Student: How does an antibody grip a site where tryptophan, leucine and tyrosine lie among acidic side chains and a pair of arginines? It has to cover greasy surfaces while accommodating both kinds of charge.

The target is a glutaredoxin from Betaproteobacteria: MTALPGRHLTLYSRAWCHLCEQMRDALEPLMREFGATLEVIDVDADPALVALYDELVPVLVCEGVELCHYRLDAERVRAALVRPRA

The starting antibody Fv is: VH: QVQLVQSGGEVKKPGASVKVSCKASGYSFIYFYYSWVRQAPGQGLEWMGWIDPEDGKTNYEQKFQGRVTMTTDTSTGTAYMELRSLTSDDTAVYYCARRRSGDSEHPHRIFFKVWGQGTTVTVSS VL: DIQLTQSPDSLAVSLGERATINCKSSQSLLDSKYNKNVLAWYQQKPGQPPKLLIYWASVRASGVPDRFSGSGSGTDFTLTISSLQAEDVAVYYCQQVYSLPATFGGGTKVDIK

Predicted starting complex, target first:
Amino acid sequence: MTALPGRHLTLYSRAWCHLCEQMRDALEPLMREFGATLEVIDVDADPALVALYDELVPVLVCEGVELCHYRLDAERVRAALVRPRA
Amino acid sequence: QVQLVQSGGEVKKPGASVKVSCKASGYSFIYFYYSWVRQAPGQGLEWMGWIDPEDGKTNYEQKFQGRVTMTTDTSTGTAYMELRSLTSDDTAVYYCARRRSGDSEHPHRIFFKVWGQGTTVTVSS
Amino acid sequence: DIQLTQSPDSLAVSLGERATINCKSSQSLLDSKYNKNVLAWYQQKPGQPPKLLIYWASVRASGVPDRFSGSGSGTDFTLTISSLQAEDVAVYYCQQVYSLPATFGGGTKVDIK
Repeated sequence: MTALPGRHLTLYSRAWCHLCEQMRDALEPLMREFGATLEVIDVDADPALVALYDELVPVLVCEGVELCHYRLDAERVRAALVRPRA
Repeated sequence: QVQLVQSGGEVKKPGASVKVSCKASGYSFIYFYYSWVRQAPGQGLEWMGWIDPEDGKTNYEQKFQGRVTMTTDTSTGTAYMELRSLTSDDTAVYYCARRRSGDSEHPHRIFFKVWGQGTTVTVSS
Repeated sequence: DIQLTQSPDSLAVSLGERATINCKSSQSLLDSKYNKNVLAWYQQKPGQPPKLLIYWASVRASGVPDRFSGSGSGTDFTLTISSLQAEDVAVYYCQQVYSLPATFGGGTKVDIK
């Protein structure tokens, strides 16, 4: 089986966020294991993102679907990262 | 939606203690810090301290050190502030406020978004 | 401790006019790591808890009307209400959490002229 491009995850984050630091740290070995990429977005740079995510940060999303917020859900993340792309 | 609901007002005599409760709803209690702020009649806001419910770590403003105890009960999602050795100068509205934790280097650098309705404590001789 | 000095103590502004409130810090509130000022503005109406309006000096909290804006950096900060409405009658406080203890300004009472 030829290697497929890694999945891309989006982390909605903010400055001075301990939960965000913890989620990034917990993600790092999973991202490395699956060759996935991570985009980190500062919600406070965009009023629309503040309206959506302010109380939920950090929020981890794959292809528009929330995988988890506050703490990493390793099972949901693994499931998203092993799923082949259509 | 997070709400912070505080216990009712109290009248105390000098030398007594008061314990104010602050029940959080709508979020996982353990992921956020809880601060206490008071406001004397006709006065501004005064920060008293904070508690991290995850590990019970506290930081108290120096003037309250030794008189205040902040605790949490994670099973009920409730924060508590006890102030001892009351004087008439302690007559105030006491607020709890929720803040996001800061980062590991500066855990205090976050602002108070969600506030309780306040608890009036009157200390009268 | 970091002291915050607000001016004026009170302000009367005609409905629809601009209100300007100043906050001066005894030391810089600018953090170089994030390039953000660790200052907030709160609104407090009689009998109510404070409500967060602006954080990091200039970011509007969710649900806060566009007429509220914050500006400034370092030691000098401003809250502006571009077109005062009746519901904006309140006391306004600045706050720093750059270092402990967290401290508030003395407040500015805003009324309609």

Tutor: Every structure and every change in binding here comes from computation, not measurement. HC and LC mark the antibody's heavy and light chains, each numbered sequentially, and residues with neither label belong to the target.

Student: The first round is LC p.Lys36Val + LC p.Tyr55Gln. The CDR-L1 lysine touches Ala15 and Trp16 and forms a salt bridge with Asp42, while the framework tyrosine hydrogen-bonds to Asp44. What happens?

Tutor: The modelled interaction gets weaker, so the start remains our baseline. Valine keeps only Trp16, and glutamine finds no lasting partner. Losing the links to both aspartates probably explains it.

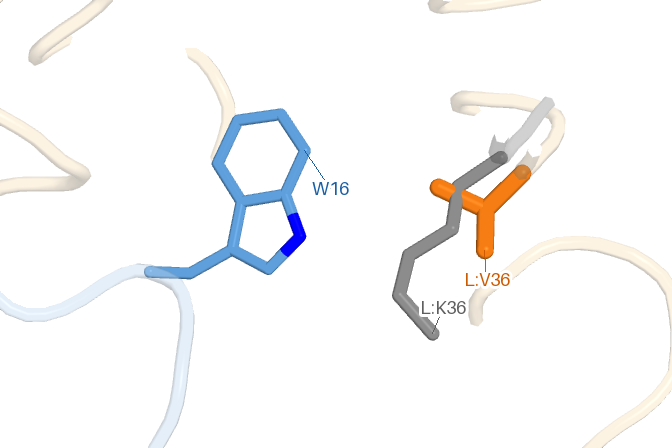
LC p.Lys36Val beside Trp16, with the old binder overlaid on the new pose, the old side chain gray, the new orange and the target blue. Only one of the repeated predictions is pictured each time, with dashes for its possible hydrogen bonds; some don't hold up in repeat predictions, and the text doesn't count them.

Student: What about HC p.Asp103Ala + HC p.Lys113Gly, in CDR-H3? The aspartate touches Trp16 near the like-charged Glu21, and the lysine pairs with Asp54 and Glu55.

Tutor: The modelled interaction hardly changes, and the baseline stays. Alanine still touches Trp16. The lysine's salt bridges vanish, though HC Arg100 picks up Asp54. Relieved repulsion may offset lost attraction.

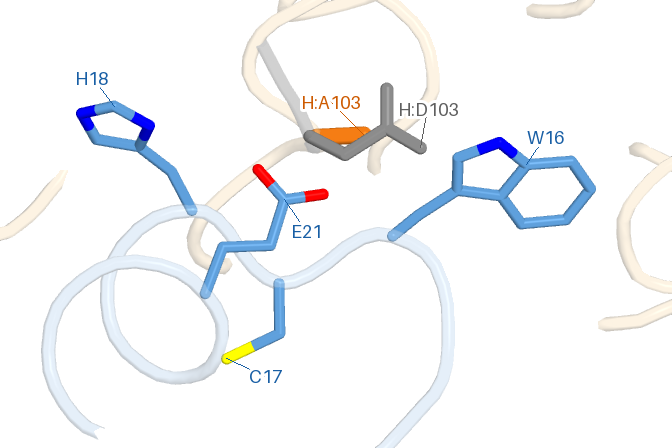
HC p.Asp103Ala with Trp16, His18 and Glu21.

Student: And HC p.Tyr31Trp + LC p.Asp31Phe? The CDR-H1 tyrosine lies against Leu19, Tyr70 and Arg71, and the CDR-L1 aspartate against Trp16.

Tutor: This pair weakens the modelled interaction and is dropped. Both new rings keep those neighbours, but LC Lys36 loses Trp16 and its salt bridge to Asp42. The added bulk may disturb nearby contacts.

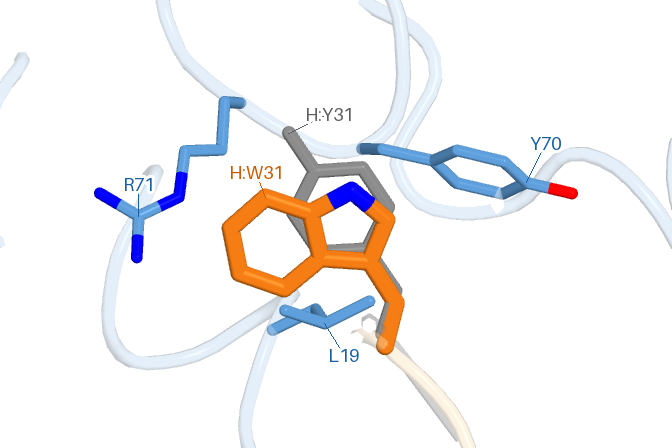
HC p.Tyr31Trp with Leu19, Tyr70 and Arg71.

Student: Next is HC p.Arg100Gln + HC p.Arg109Val, in CDR-H3. The first arginine sits near Arg14 and hydrogen-bonds to the backbone of Asp54, Glu55 and Val57. The second rests on Trp16.

Tutor: The modelled interaction gets stronger, making this the baseline. Glutamine keeps the Val57 bond, valine still touches Trp16, and HC His106 gains a hydrogen bond to Trp16. Less repulsion from Arg14 plausibly outweighs the lost backbone bonds, though neither mutation is tested alone.

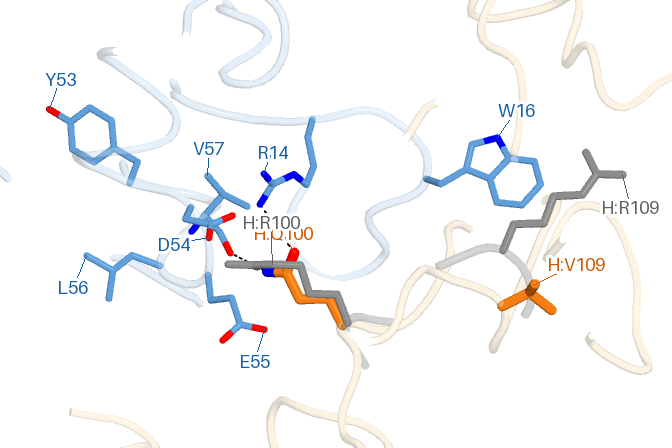
HC p.Arg100Gln + HC p.Arg109Val with Arg14, Trp16, Asp54, Glu55 and Val57.

Student: How does HC p.Ser101Leu + LC p.Tyr55Lys + LC p.Tyr98Met fare? The serine grazes Trp16 through Leu19, LC Tyr55 now hydrogen-bonds to Arg14 and Asp44, and LC Tyr98 in CDR-L3 just brushes Trp16.

Tutor: The modelled interaction gets much weaker, so none is kept. Leucine gains a backbone bond to His18, and lysine pairs with Asp44 and Asp54, but it also brings positive charge beside Arg14. That repulsion and the lost ring could outweigh the new salt bridges.

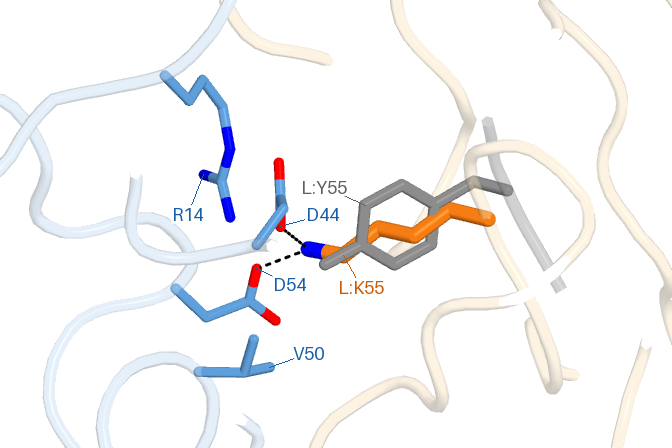
LC p.Tyr55Lys with Arg14, Asp44 and Asp54.

Student: Then HC p.Phe32Tyr + HC p.Gln100Thr? The CDR-H1 phenylalanine touches Glu55 and Tyr70, and the glutamine bonds to the Val57 backbone.

Tutor: The modelled interaction holds level, and the baseline stands. Tyrosine hydrogen-bonds to Glu55 and Tyr70, while threonine gives up Val57, and hydrogen bonds to Trp16 disappear elsewhere. Gains and losses seem to cancel.

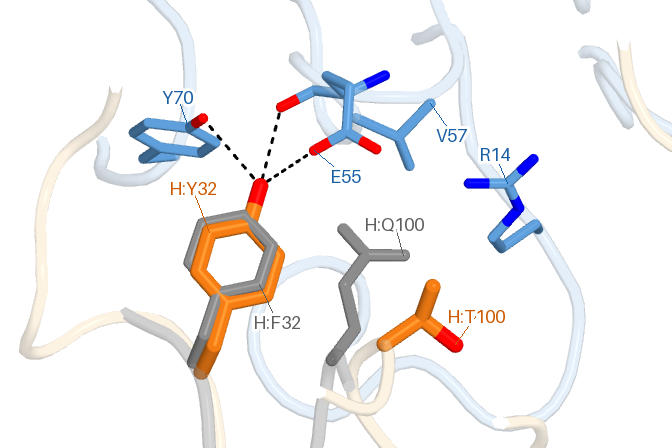
HC p.Phe32Tyr + HC p.Gln100Thr with Arg14, Glu55, Val57 and Tyr70.

Student: What of LC p.Asp31Ser + LC p.Tyr55Phe? In this baseline the aspartate hydrogen-bonds to Trp16, and the tyrosine to Arg14 and Asp44.

Tutor: Together they make the modelled interaction weaker and are set aside. Serine still touches Trp16 and phenylalanine Asp44, but those hydrogen bonds are gone, as is the one from HC His106 to Trp16. Any of these losses might contribute.

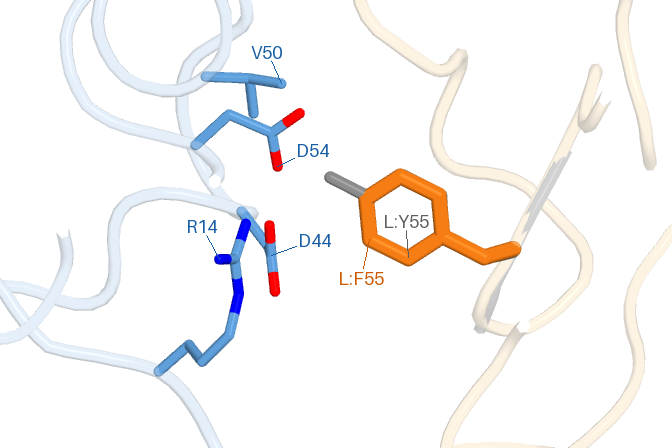
LC p.Tyr55Phe with Arg14, Asp44, Val50 and Asp54.

Student: Suppose the pairing is HC p.Glu54Asp + LC p.Tyr55Phe. That CDR-H2 glutamate forms a salt bridge with Arg71.

Tutor: Now the modelled interaction is about the same, with no change of baseline. The shorter acid still reaches Arg71, and the ring stays against Asp44. This suggests the tyrosine's hydroxyl is dispensable, and that the previous loss arises around Trp16.

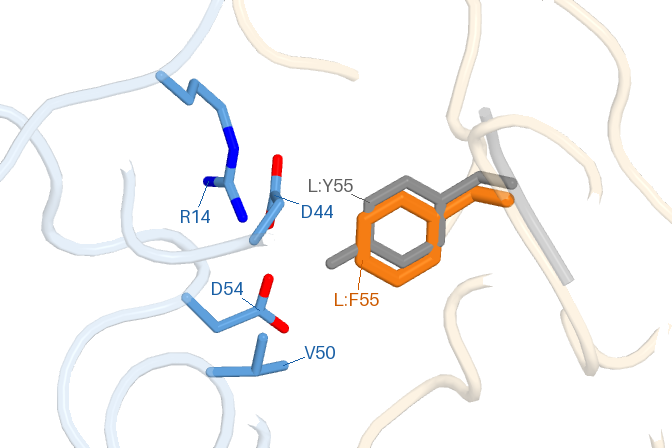
LC p.Tyr55Phe beside Arg14 and Asp44.

Student: And HC p.Glu54Thr + HC p.Lys113Glu + LC p.Tyr55Glu? The old residues engage Arg71, Asp54 with Glu55, and Arg14 with Asp44, respectively.

Tutor: A far weaker modelled interaction rules these out. The antibody cannot be placed reliably, so there are no new contacts to read. Removing salt bridges while pointing glutamates at an acidic patch is a plausible cause.

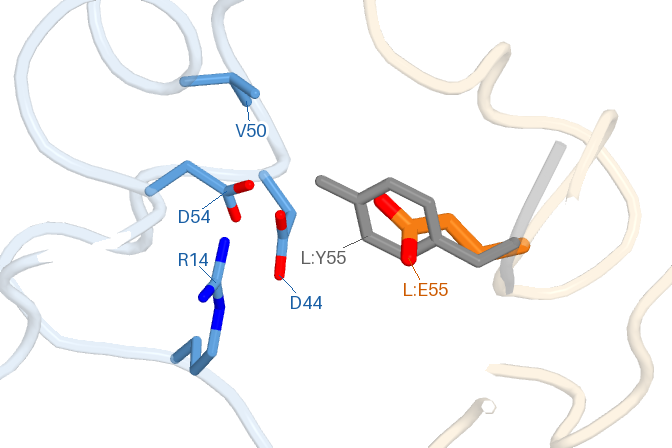
LC p.Tyr55Glu with Arg14, Asp44 and Asp54.

Student: Back in CDR-H3, what about HC p.Ser101Pro + HC p.Val109Pro + HC p.Ile110Val? The serine only skims Trp16 through Leu19, and the other two touch Trp16.

Tutor: Here the modelled interaction strengthens, and all three join the baseline. HC Pro101 settles against His18 with a backbone hydrogen bond, HC Val110 keeps Trp16, and HC Pro109 has no steady partner. Prolines restrict the backbone and may hold the loop in a suitable shape, although individual contributions are unresolved.

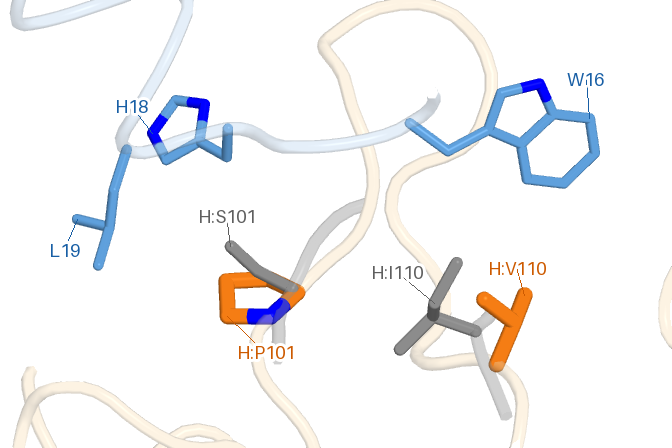
HC p.Ser101Pro + HC p.Ile110Val with Trp16, His18 and Leu19.

Student: What comes of HC p.His106Asn + LC p.Ser62Val? The histidine rests on Trp16, and the CDR-L2 serine scarcely reaches Val50 and Ala51.

Tutor: The modelled interaction is essentially unchanged, so neither is adopted. Asparagine keeps Trp16, and valine meets Val50 and Asp54. Extra contact there apparently adds little.

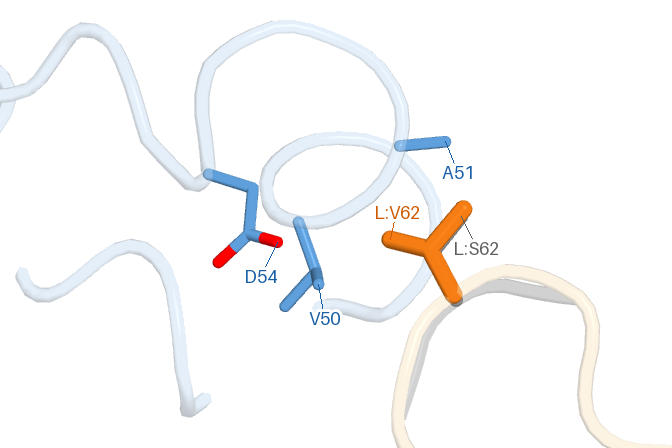
LC p.Ser62Val with Val50, Ala51 and Asp54.

Student: Consider HC p.Gln100Ile + HC p.Pro101Thr + HC p.Ser104Arg. The old residues hydrogen-bond to Val57, His18 and Glu21, in that order.

Tutor: The modelled interaction stays comparable, and we keep the baseline. Isoleucine touches Arg14, threonine bonds to the His18 backbone, and arginine forms salt bridges with Glu21 and Asp25. Those bridges may only repay the loss of the Val57 bond and proline's rigidity.

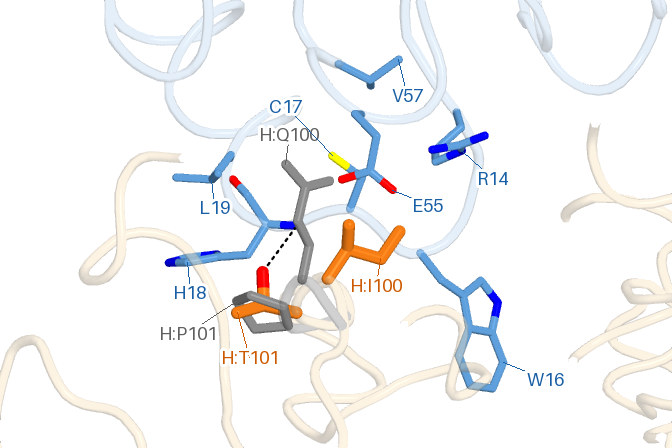
HC p.Gln100Ile + HC p.Pro101Thr with Arg14, His18, Leu19 and Val57.

Student: How about HC p.Phe32Tyr + HC p.Arg99Phe? The phenylalanine touches Glu55 and Tyr70, and the CDR-H3 arginine sits near Arg14.

Tutor: There is no clear shift in the modelled interaction, so the baseline holds. Tyrosine hydrogen-bonds to Tyr70 and the Glu55 backbone, while HC Phe99 makes no stable contact. One repulsion goes, but HC Lys113 now lies near Arg14. The contacts don't explain the lack of gain.

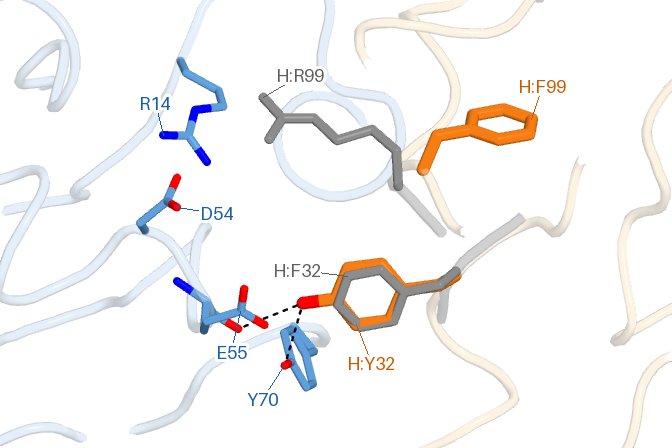
HC p.Phe32Tyr + HC p.Arg99Phe with Arg14, Glu55 and Tyr70.

Student: And HC p.Tyr31Arg + HC p.Glu54Trp + LC p.Tyr55Asn? HC Tyr31 covers Leu19, Tyr70 and Arg71, the glutamate pairs with Arg71, and LC Tyr55 bonds to Asp44.

Tutor: The modelled interaction weakens sharply, and they are discarded. No trustworthy arrangement emerges. Placing a positive charge near Arg71 while removing its acidic partner may hurt, as may losing the LC ring.

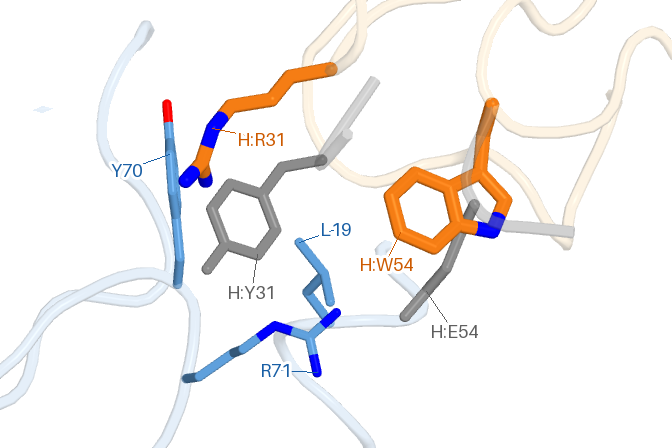
HC p.Tyr31Arg + HC p.Glu54Trp with Leu19, Tyr70 and Arg71.

Student: What about HC p.Arg99Asn + HC p.Asp103Ser? The arginine is near Arg14, and the aspartate touches Trp16 and Glu21.

Tutor: With these the modelled interaction gets stronger, giving a new baseline. Asparagine has no steady contact, serine keeps Trp16, and LC Tyr55 regains a bond to Arg14, though HC Gln100 loses Val57. Removing two like-charge pairings probably helps. Earlier rounds remove each separately, alongside other mutations, without gain, so the combination or the small polar replacements may matter.

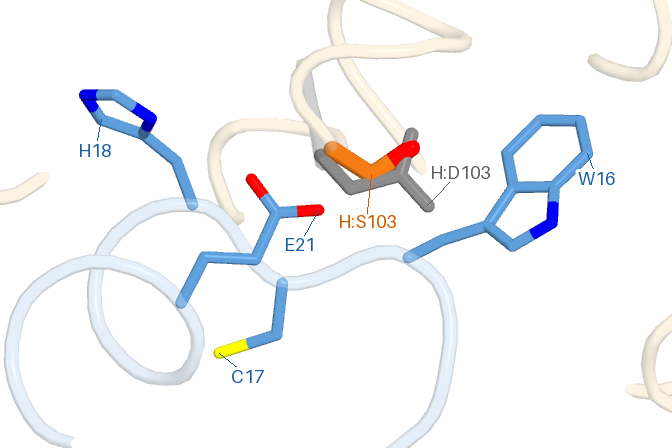
HC p.Asp103Ser with Trp16, His18 and Glu21.

Student: Then HC p.Tyr31Leu + LC p.Asp31Glu? The tyrosine contacts Leu19, Tyr70 and Arg71, and the aspartate hydrogen-bonds to Trp16.

Tutor: The modelled interaction is much as before, and neither carries forward. Leucine covers the same residues and glutamate keeps the bond, suggesting that both positions tolerate some change of shape.

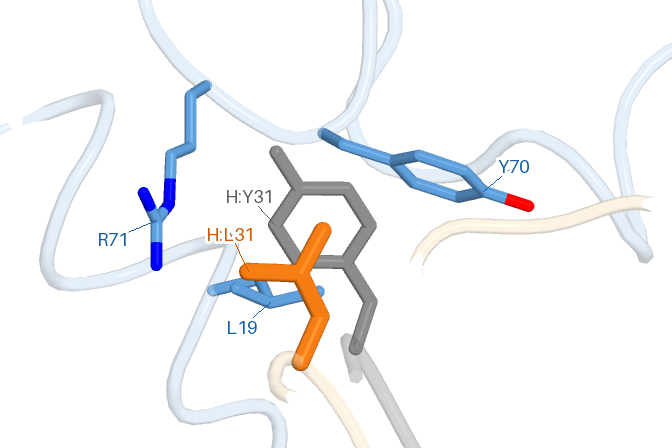
HC p.Tyr31Leu with Leu19, Tyr70 and Arg71.

Student: What happens with HC p.Gly102Glu + LC p.Tyr34Trp + LC p.Tyr55Thr? The glycine shares a backbone bond with His18, LC Tyr34 in CDR-L1 touches Ala15 and Trp16, and LC Tyr55 bonds to Arg14 and Asp44.

Tutor: The modelled interaction becomes far weaker, leaving the baseline in place. Glutamate keeps the backbone bond, but tryptophan contacts only Ala15 and threonine loses hold of the target. Reduced packing on Trp16 and Asp44 is the likely cost.

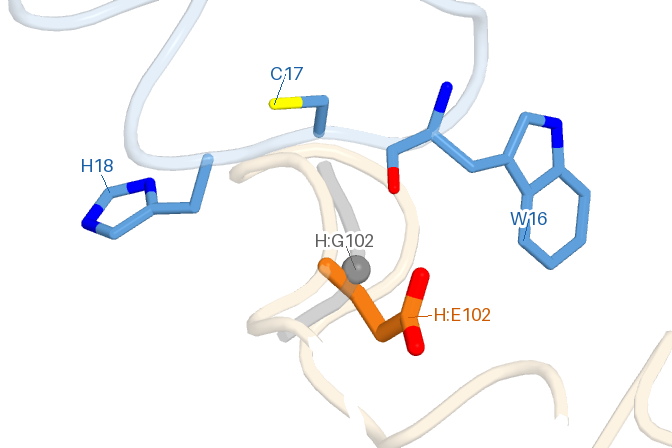
HC p.Gly102Glu with Trp16, Cys17 and His18.

Student: And HC p.Ser103Arg + LC p.Val38Phe + LC p.Tyr55Met? The serine and the CDR-L1 valine touch Trp16, while the tyrosine holds Arg14 and Asp44.

Tutor: These make the modelled interaction much weaker and are not kept. Arginine reaches His18 and Leu19, phenylalanine stays on Trp16, and methionine only grazes Asp44. HC Pro101 loses its bond to His18, and HC Ser104 its bonds to Glu21, so the larger residues may displace CDR-H3.

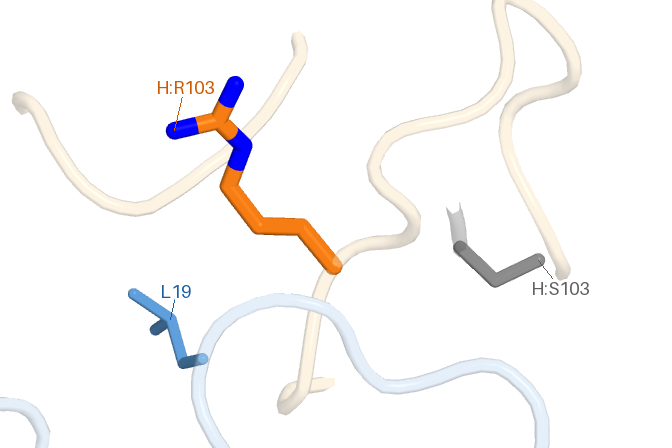
HC p.Ser103Arg beside Leu19, with the old binder overlaid on the new pose.

Student: Which design comes out best overall?

Tutor: The one carrying HC p.Arg99Asn + HC p.Arg100Gln + HC p.Ser101Pro + HC p.Asp103Ser + HC p.Arg109Pro + HC p.Ile110Val, all in CDR-H3. Its modelled interaction is far stronger than the start's, and its interface is confidently predicted.

Its sequence is: VH: QVQLVQSGGEVKKPGASVKVSCKASGYSFIYFYYSWVRQAPGQGLEWMGWIDPEDGKTNYEQKFQGRVTMTTDTSTGTAYMELRSLTSDDTAVYYCARNQPGSSEHPHPVFFKVWGQGTTVTVSS VL: DIQLTQSPDSLAVSLGERATINCKSSQSLLDSKYNKNVLAWYQQKPGQPPKLLIYWASVRASGVPDRFSGSGSGTDFTLTISSLQAEDVAVYYCQQVYSLPATFGGGTKVDIK

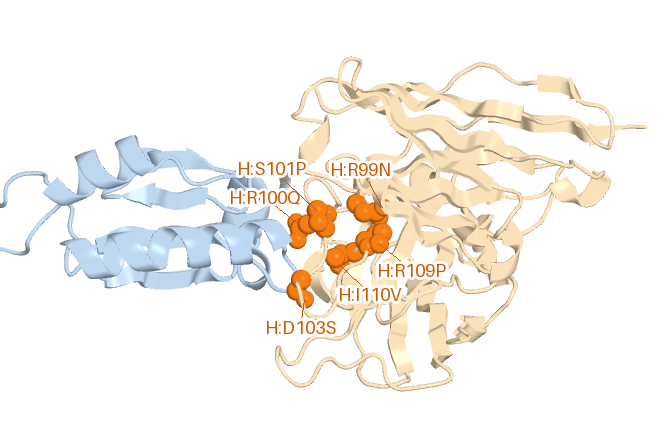
The whole final complex, with the target pale blue, the binder pale orange and side chains that differ from the start as orange spheres.

Student: So what does this target want from a binder?

Tutor: The predictions favor surrounding Trp16 with rings and compact side chains: LC Tyr34, LC Val38, LC Trp56, HC His106, HC His108 and HC Val110, with a hydrogen-bonding acid at LC 31. They also favor an aromatic ring at LC 55 against Asp44. Every round removing that ring weakens the modelled interaction, though always alongside other mutations.

Tyrosine or leucine suits HC 31, against Leu19 and Tyr70. The favored design keeps salt bridges from HC Glu54 to Arg71, HC Arg98 to Glu55, HC Lys113 to Asp54 and LC Lys36 to Asp42. Its CDR-H3 has neutral polar residues at HC 99, HC 100 and HC 103, with HC Pro101 and HC Gly102 bonding to the His18 backbone and HC Ser104 to Glu21.

The predictions argue against adding like charges beside Arg14, Arg71 or the acidic patch, and against crowding Trp16 with larger rings. They favor a matched charge and shape over simply making more contacts.